# Mutations in a minibinder against a Frankia heme-binding protein

The target was a heme-binding protein from Frankia.

Target sequence: MTVSLEDARRIIAAGERYAIHLGQPVNLAVVDHAGILVAHVRMDNARLGTVDISVDRACAARASALPSRLVNHTGGELGGGEPGDDGWFRPSSAAGSGLTGAVPLWRNGLIVGAVGVSGGPTPHDEAIARAAAAAY

Starting binder sequence: MSKEARKAVKILKRYLKVKDDDVVPLGEDVFAINFGDNVVFINLKKSLVYMDIEDKKKRKKYRKVVKKIFKLYEKEQQ

Predicted starting complex, target first:
């Protein structure tokens, strides 16, 4: 079971809408359950060098199957951590990338993929990733 | 936003002082609510909510109202 292209388009559209609301252009990437890229969108004026980061974050979230700190606290039930708590986002490490700006995608308790976002401050990237994942 | 999502927003406005400007449509049955540094993402079709609300009392109040919204949505799907 894995995220489809149709799902990925819906996920990305939701993330874009929220990014527009925040005034924050970003890159968004959706990977499947095997960590293989399904879809990627670069918003106009997204920062240089954040295309690969969005993909890396999606892959890291899939590989670790751990939600970001905000996701962990809400667990689908309650709001969690402080805004921008991973404001010291750890650059480039695959393990660190899975903690912020990326959200695994679940169906029936099984992981089906992940979405990764990069381009803004950590709180924006995390919120956009969560907005995207909400549309799955 | 769907008809059901608009009904959910009306309930949120009534019980939680949510304003139209606080609501961001994300899809047919999916929307966000922003207020200050807090955010709530709601997917009505899947009965899923994500809450990033720092104040525990406010979070508990939102949780109660969102649960009511999910129950009402389930009733209308019969």
């Amino acid at each position: 079971m894995t995220v489809s292209l149709e799902d990925a388009r819906r996920i990305i559209a939701a993330g874009e809408r929220y990014a527009i609301h925040l005034g924050q252009p970003v890159n968004l990437a959706v990977v499947d359950h095997a960590g293989i890229l399904v879809a990627h969108v670069r918003m106009d004026n997204a920062r240089l060098g954040t295309v690969d980061i969005s993909v890396d974050r999606a892959c890291a979230a899939r590989a670790s199957a751990l939600p970001s700190r905000l996701v962990n606290h809400t667990g689908g039930e309650l709001g969690g951590g402080e805004p921008g708590d991973d404001g010291w986002f750890r650059p480039s490490s695959a393990a660190g990338s899975g903690l912020t700006g990326a959200v695994p995608l679940w169906r029936n308790g099984l992981i089906v993929g992940a979405v990764g976002v990069s381009g803004g401050p950590t709180p924006h990237d995390e919120a956009i990733a969560r907005a995207a994942a909400a549309a799955y | 936003m769907s008809k059901e999502a608009r009904k959910a927003v009306k309930i949120l406005k009534r019980y939680l002082k949510v304003k139209d400007d606080d609501v961001v449509p994300l899809g047919e049955d999916v929307f966000a609510i922003n207020f200050g540094d807090n955010v709530v993402f709601i997917n009505l079709k899947k009965s899923l909510v994500y809450m990033d609300i720092e104040d525990k009392k406010k979070r508990k109040k939102y949780r109660k109202v969102v649960k009511k919204i999910f129950k009402l949505y389930e009733k209308e799907q019969q």

Every structure and effect reported here was computed by prediction rather than measured.

## 1. F41I and N43L

Binder Phe41 lay against target Tyr18, Arg130 and Ala131, while binder Asn43 hydrogen-bonded to the backbone of target Ala134. Against the starting baseline, the F41I/N43L candidate's predicted binding was judged far worse. It could not be placed reliably on the target. Leucine's side chain cannot hydrogen-bond, which may have contributed, but the mutations were not separated.

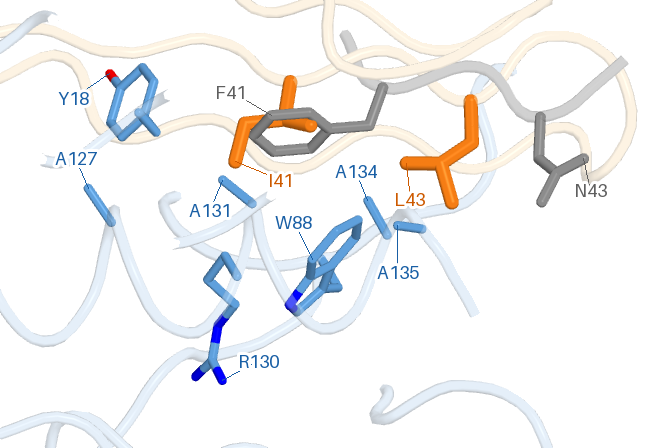
F41I and N43L near target Tyr18, Arg130 and Ala134, with old side chains gray, new ones orange and target residues blue. Dashes in these pictures mark polar contacts in a single prediction; the text goes by what most predictions agree on, which may be fewer bonds.

## 2. A32T

Ala32, on the binder's second strand, touched target Tyr18. Following A32T, the modelled complex showed severely impaired binding. No dependable binding arrangement emerged, possibly because a branched side chain did not fit beneath the tyrosine ring.

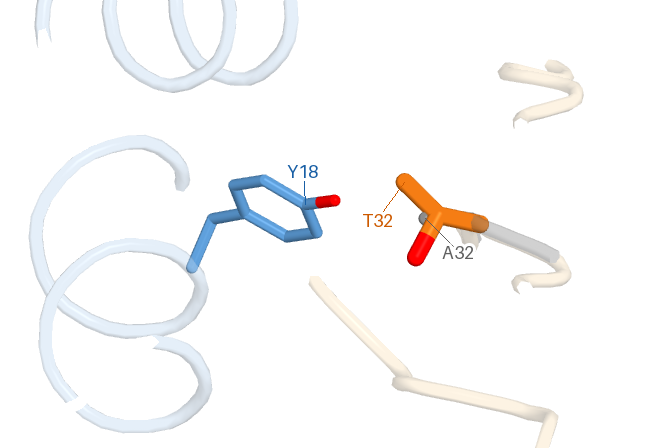
A32T laid onto the earlier design's pose, beside target Tyr18.

## 3. F41L

F41L alone replaced the binder ring that contacted target Tyr18, Arg130 and Ala131. The mutation was predicted to hinder binding greatly. The binder shifted, and its Leu41 met target Arg130, Ala131 and Ala134 but not Tyr18. Hydrophobic character alone was apparently insufficient here.

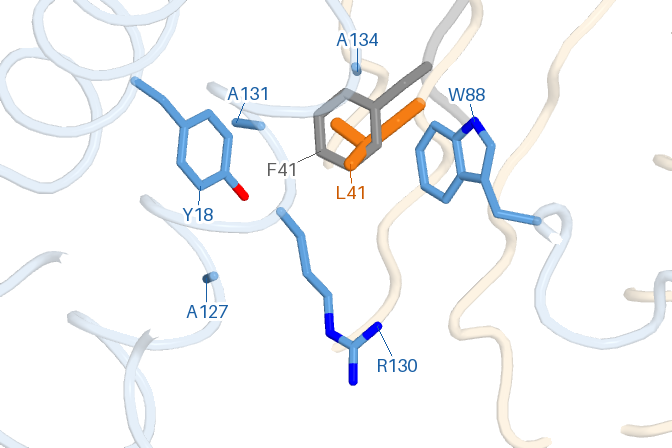
F41L near target Tyr18, Arg130, Ala131 and Ala134.

## 4. L48E

Leu48, on the binder's fourth strand, had no consistent target contact. Given L48E, predicted binding rose, and this candidate became the baseline. The binder repositioned, but Glu48 also lacked a steady partner, so direct contacts did not explain the gain.

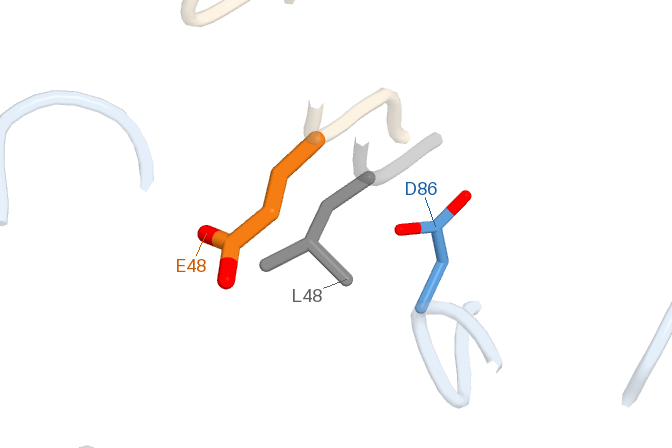
L48E with target Asp86.

## 5. V24H and I53D

Binder Val24 rested against target His21, and binder Ile53 made a backbone hydrogen bond with target Arg90. Much weaker binding was computed for V24H with I53D. In a shifted complex, His24 touched and hydrogen-bonded to target His21, whereas Asp53 had no lasting contact. Releasing that binder loop may have outweighed the new bond, although either mutation could have been responsible.

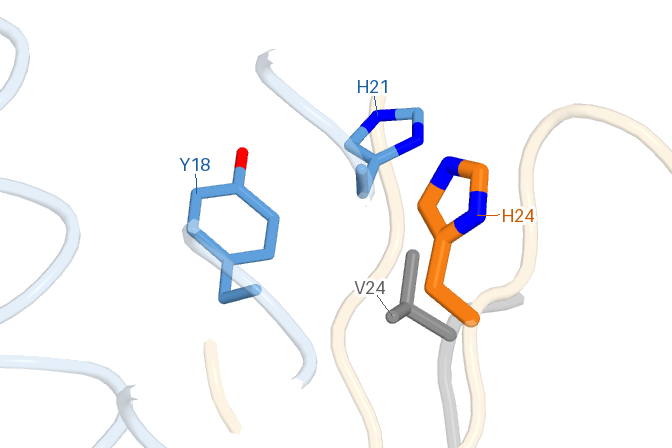
V24H beside target Tyr18 and His21.

## 6. Y50A and R63K

Binder Tyr50 contacted target Trp88, Phe89 and Arg130 and hydrogen-bonded to the Phe89 backbone; binder Arg63 formed a salt bridge with target Glu77. The Y50A/R63K candidate's predicted binding was judged worse than the baseline's. Ala50 only grazed target Trp88 and Phe89, while Lys63 lay against Trp88 without the salt bridge. Losing the aromatic surface was a plausible cause, but was not tested alone.

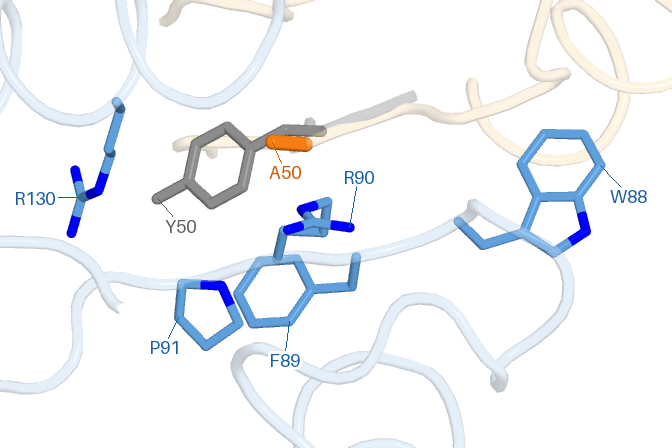
Y50A near target Trp88, Phe89 and Arg130.

## 7. F41I and R63K

Binder Phe41 still contacted target Tyr18, Arg130 and Ala131, and binder Arg63 paired with target Glu77. Following F41I and R63K, the modelled complex showed improved binding, and both joined L48E in the baseline.

Ile41 retained target Arg130 and Ala131, and Lys63 formed a salt bridge with target Asp86. As the binder moved, its Val24, Asn34 and Tyr50 gained packing against target Tyr18, His21 and Pro91, respectively. Each mutation had earlier appeared in an unfavorable pair, so the benefit probably depended on context, such as having Asn43, Glu48 and Tyr50 in the binder. Neither could be credited alone.

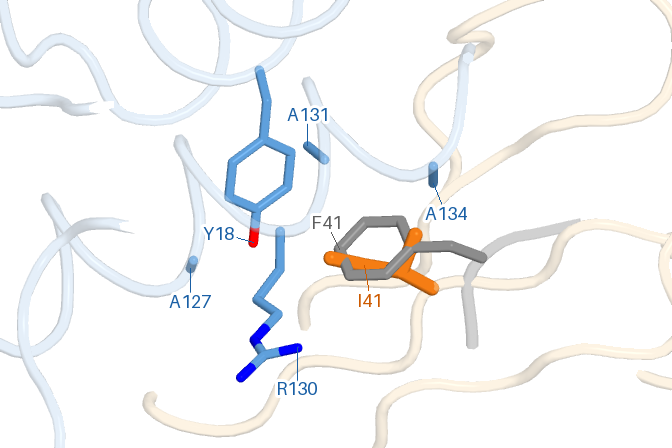
F41I near target Tyr18, Arg130 and Ala131.

## 8. E48V

Binder Glu48 had no steady partner on the target. Given E48V, predicted binding dropped sharply. Val48 had none either, although the binder shifted. Both leucine and valine had now fared worse than glutamate, suggesting a preference for polarity or negative charge that direct contacts did not explain.

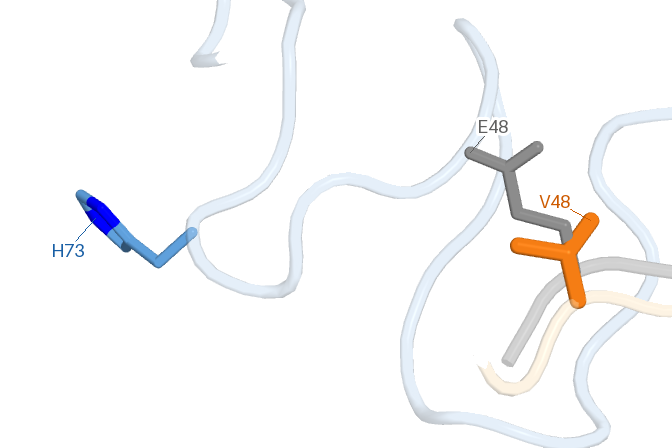
E48V with target His73.

## 9. A32V and N34H

Binder Ala32 and Asn34 both touched target Tyr18, and Asn34 also contacted and hydrogen-bonded to target His21. Far weaker binding was computed for A32V with N34H. Both new residues kept these interactions, and His34 reached target Leu22. However, binder Val39 left target Tyr18, and binder Lys46 lost its bond to target Tyr136. Added bulk may have disturbed the seating of the sheet.

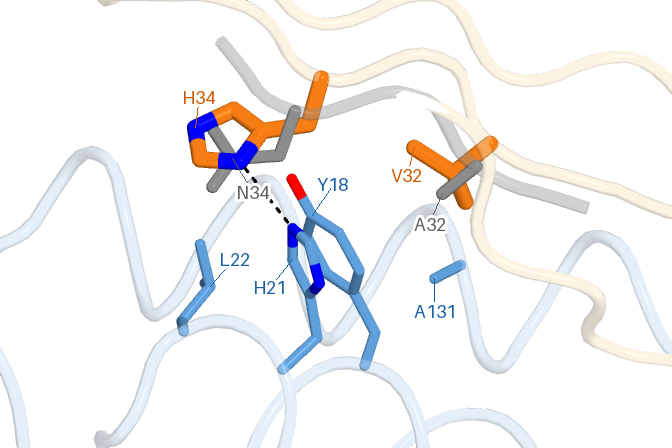
A32V and N34H near target Tyr18, His21 and Leu22.

## 10. A32V

A32V alone enlarged the binder alanine facing target Tyr18. Compared with the baseline, this candidate's predicted binding was judged far worse. Val32 still touched the ring, but the binder shifted, and its Asn34 and Val39 lost packing against target His21 and Tyr18, respectively. Together with A32T, this suggested too little room for a branched side chain, whether polar or hydrophobic.

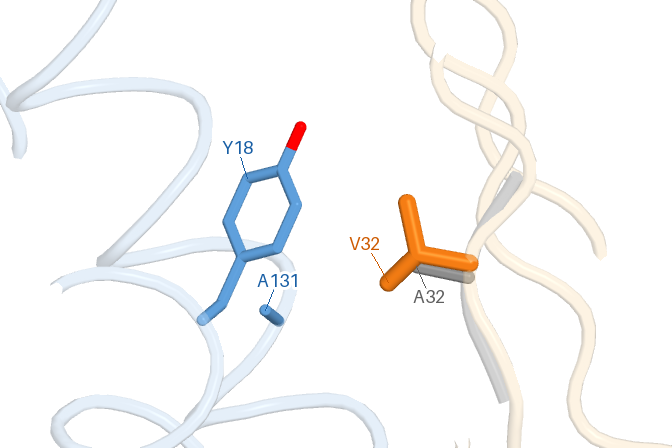
A32V near target Tyr18 and Ala131.

## 11. A32V and K46D

Binder Ala32 sat against target Tyr18, while Lys46, in a binder loop, hydrogen-bonded to the backbone of target Tyr136. Following A32V and K46D, the modelled complex showed greatly impaired binding. The binder's placement was uncertain. Aspartate cannot donate a hydrogen bond as lysine does, but A32V alone had already caused a large loss, leaving the effect of K46D unresolved.

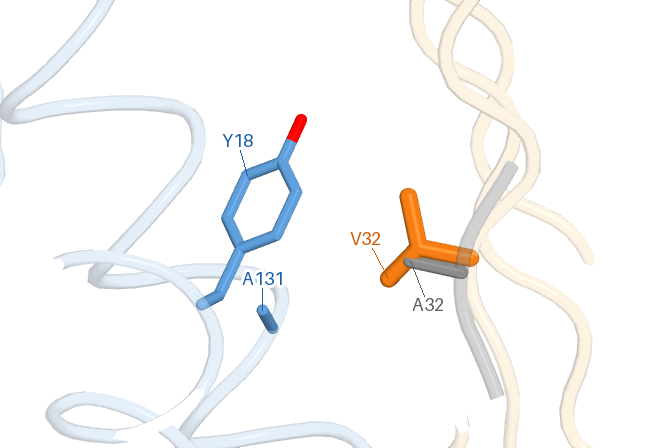
A32V in this double mutant, with target Tyr18 and Ala131.

## 12. D29H

Asp29, in a binder loop, made no persistent target contact. D29H was predicted to be roughly binding-neutral and was not retained. His29 also stayed unengaged, which probably explained why removing the negative charge mattered little.

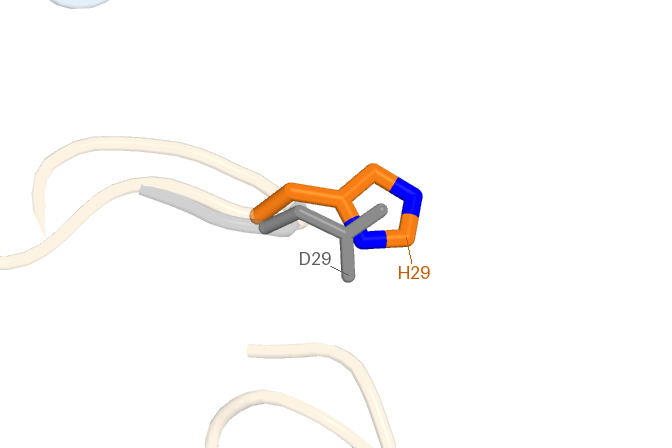
D29H, with no target residue close enough to draw.

## 13. V30A

Val30, on the binder's second strand, lay against target Ala134. Given V30A, predicted binding dropped. Ala30 kept that contact, but hydrogen bonds from binder Leu26 and Asn34 to target Arg17 and His21, respectively, disappeared. Valine's larger surface may have helped seat the sheet against the small target alanine.

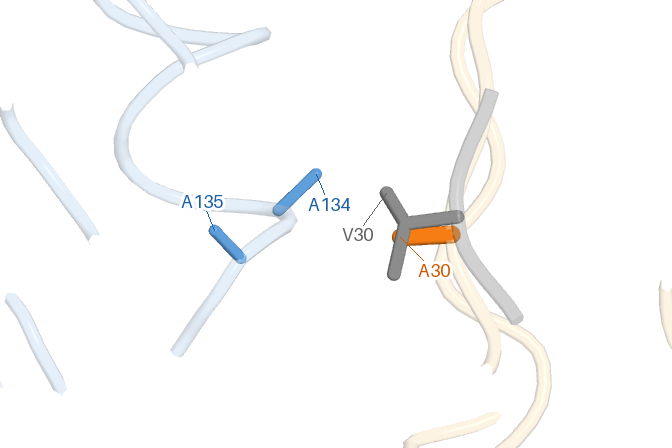
V30A beside target Ala134 and Ala135.

## 14. N34H and Y50W

Binder Asn34 contacted target Tyr18 and His21, and binder Tyr50 met target Pro91 and Arg130. Essentially unaltered binding was computed for N34H with Y50W, so the baseline stood. His34 preserved both contacts and the hydrogen bond to target His21. Trp50 spread across target Trp88, Glu126, Ala127 and Arg130, while binder Val39 and Lys67 lost their packing. These gains and losses may have cancelled.

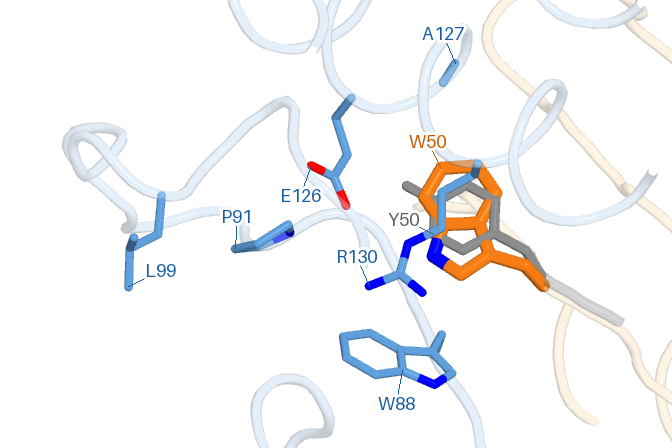
Y50W near target Trp88, Pro91, Glu126, Ala127 and Arg130.

## 15. P25V

Pro25, on the binder's first strand, only brushed target Arg17. The P25V candidate's predicted binding was judged worse than the baseline's. Val25 made the same marginal contact, which left the loss unexplained. Proline's restricted backbone may have helped position the neighboring binder residues Val24 and Leu26.

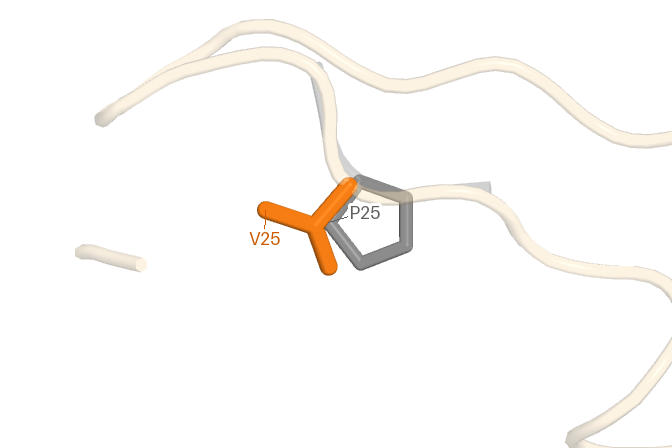
P25V, with no target residue near enough to show.

## 16. V30A and D52E

Binder Val30 touched target Ala134, and binder Asp52 formed a salt bridge with target Arg90. Following V30A and D52E, the modelled complex showed impaired binding. Ala30 kept its contact, but the longer Glu52 lost the bridge and merely skimmed target Pro123, Glu126 and Ala127. Because V30A was unfavorable alone, the cost of losing the bridge remained uncertain.

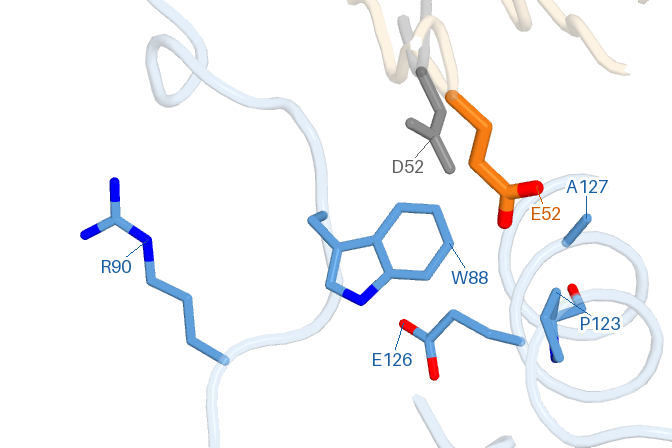
D52E near target Arg90, Pro123, Glu126 and Ala127.

## Final design and target preferences

Candidate 7, carrying F41I, L48E and R63K, was the best overall. Its predicted binding was far better than the starting design's, and its interface was modelled with confidence.

Final binder sequence: MSKEARKAVKILKRYLKVKDDDVVPLGEDVFAINFGDNVVIINLKKSEVYMDIEDKKKRKKYKKVVKKIFKLYEKEQQ

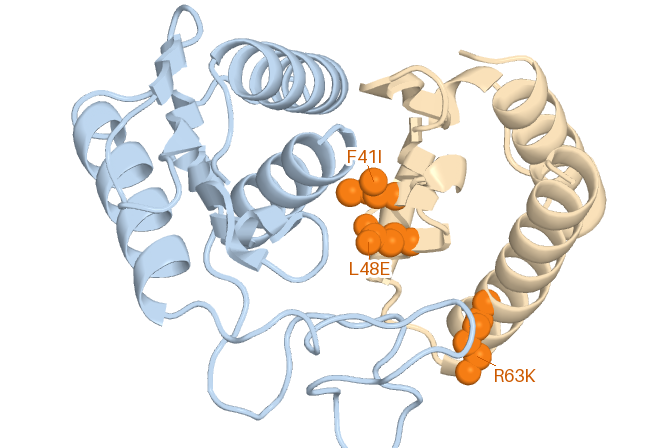
The final complex, with the target pale blue, the binder pale orange and side chains differing from the start as orange spheres.

The predictions favored a binder sheet fitted closely against the target's helices. Hydrophobic binder residues Val24, Ala32 and Val39 surrounded target Tyr18, while binder Leu26, Val30 and Ile41 covered target Ala14, Arg130, Ala131 and Ala134. Within the binder, the preferred choices were a small alanine at 32, valine over alanine at 30, proline at 25, glutamate at 48 and probably an aromatic ring at 50. Ile41 was favored in combination with Lys63.

Polar binder residues completed the modelled interface, although their individual contributions were not isolated. Asn34 hydrogen-bonded to target His21, and Asn43 and Lys46 to the target backbone at Ala134 and Tyr136. Binder Asp52 and Lys63 paired with target Arg90 and Asp86, respectively.

The clearest substitutions to avoid, according to the predictions, were threonine or valine at binder position 32, valine at 48 and, at least in the starting design, leucine at 41.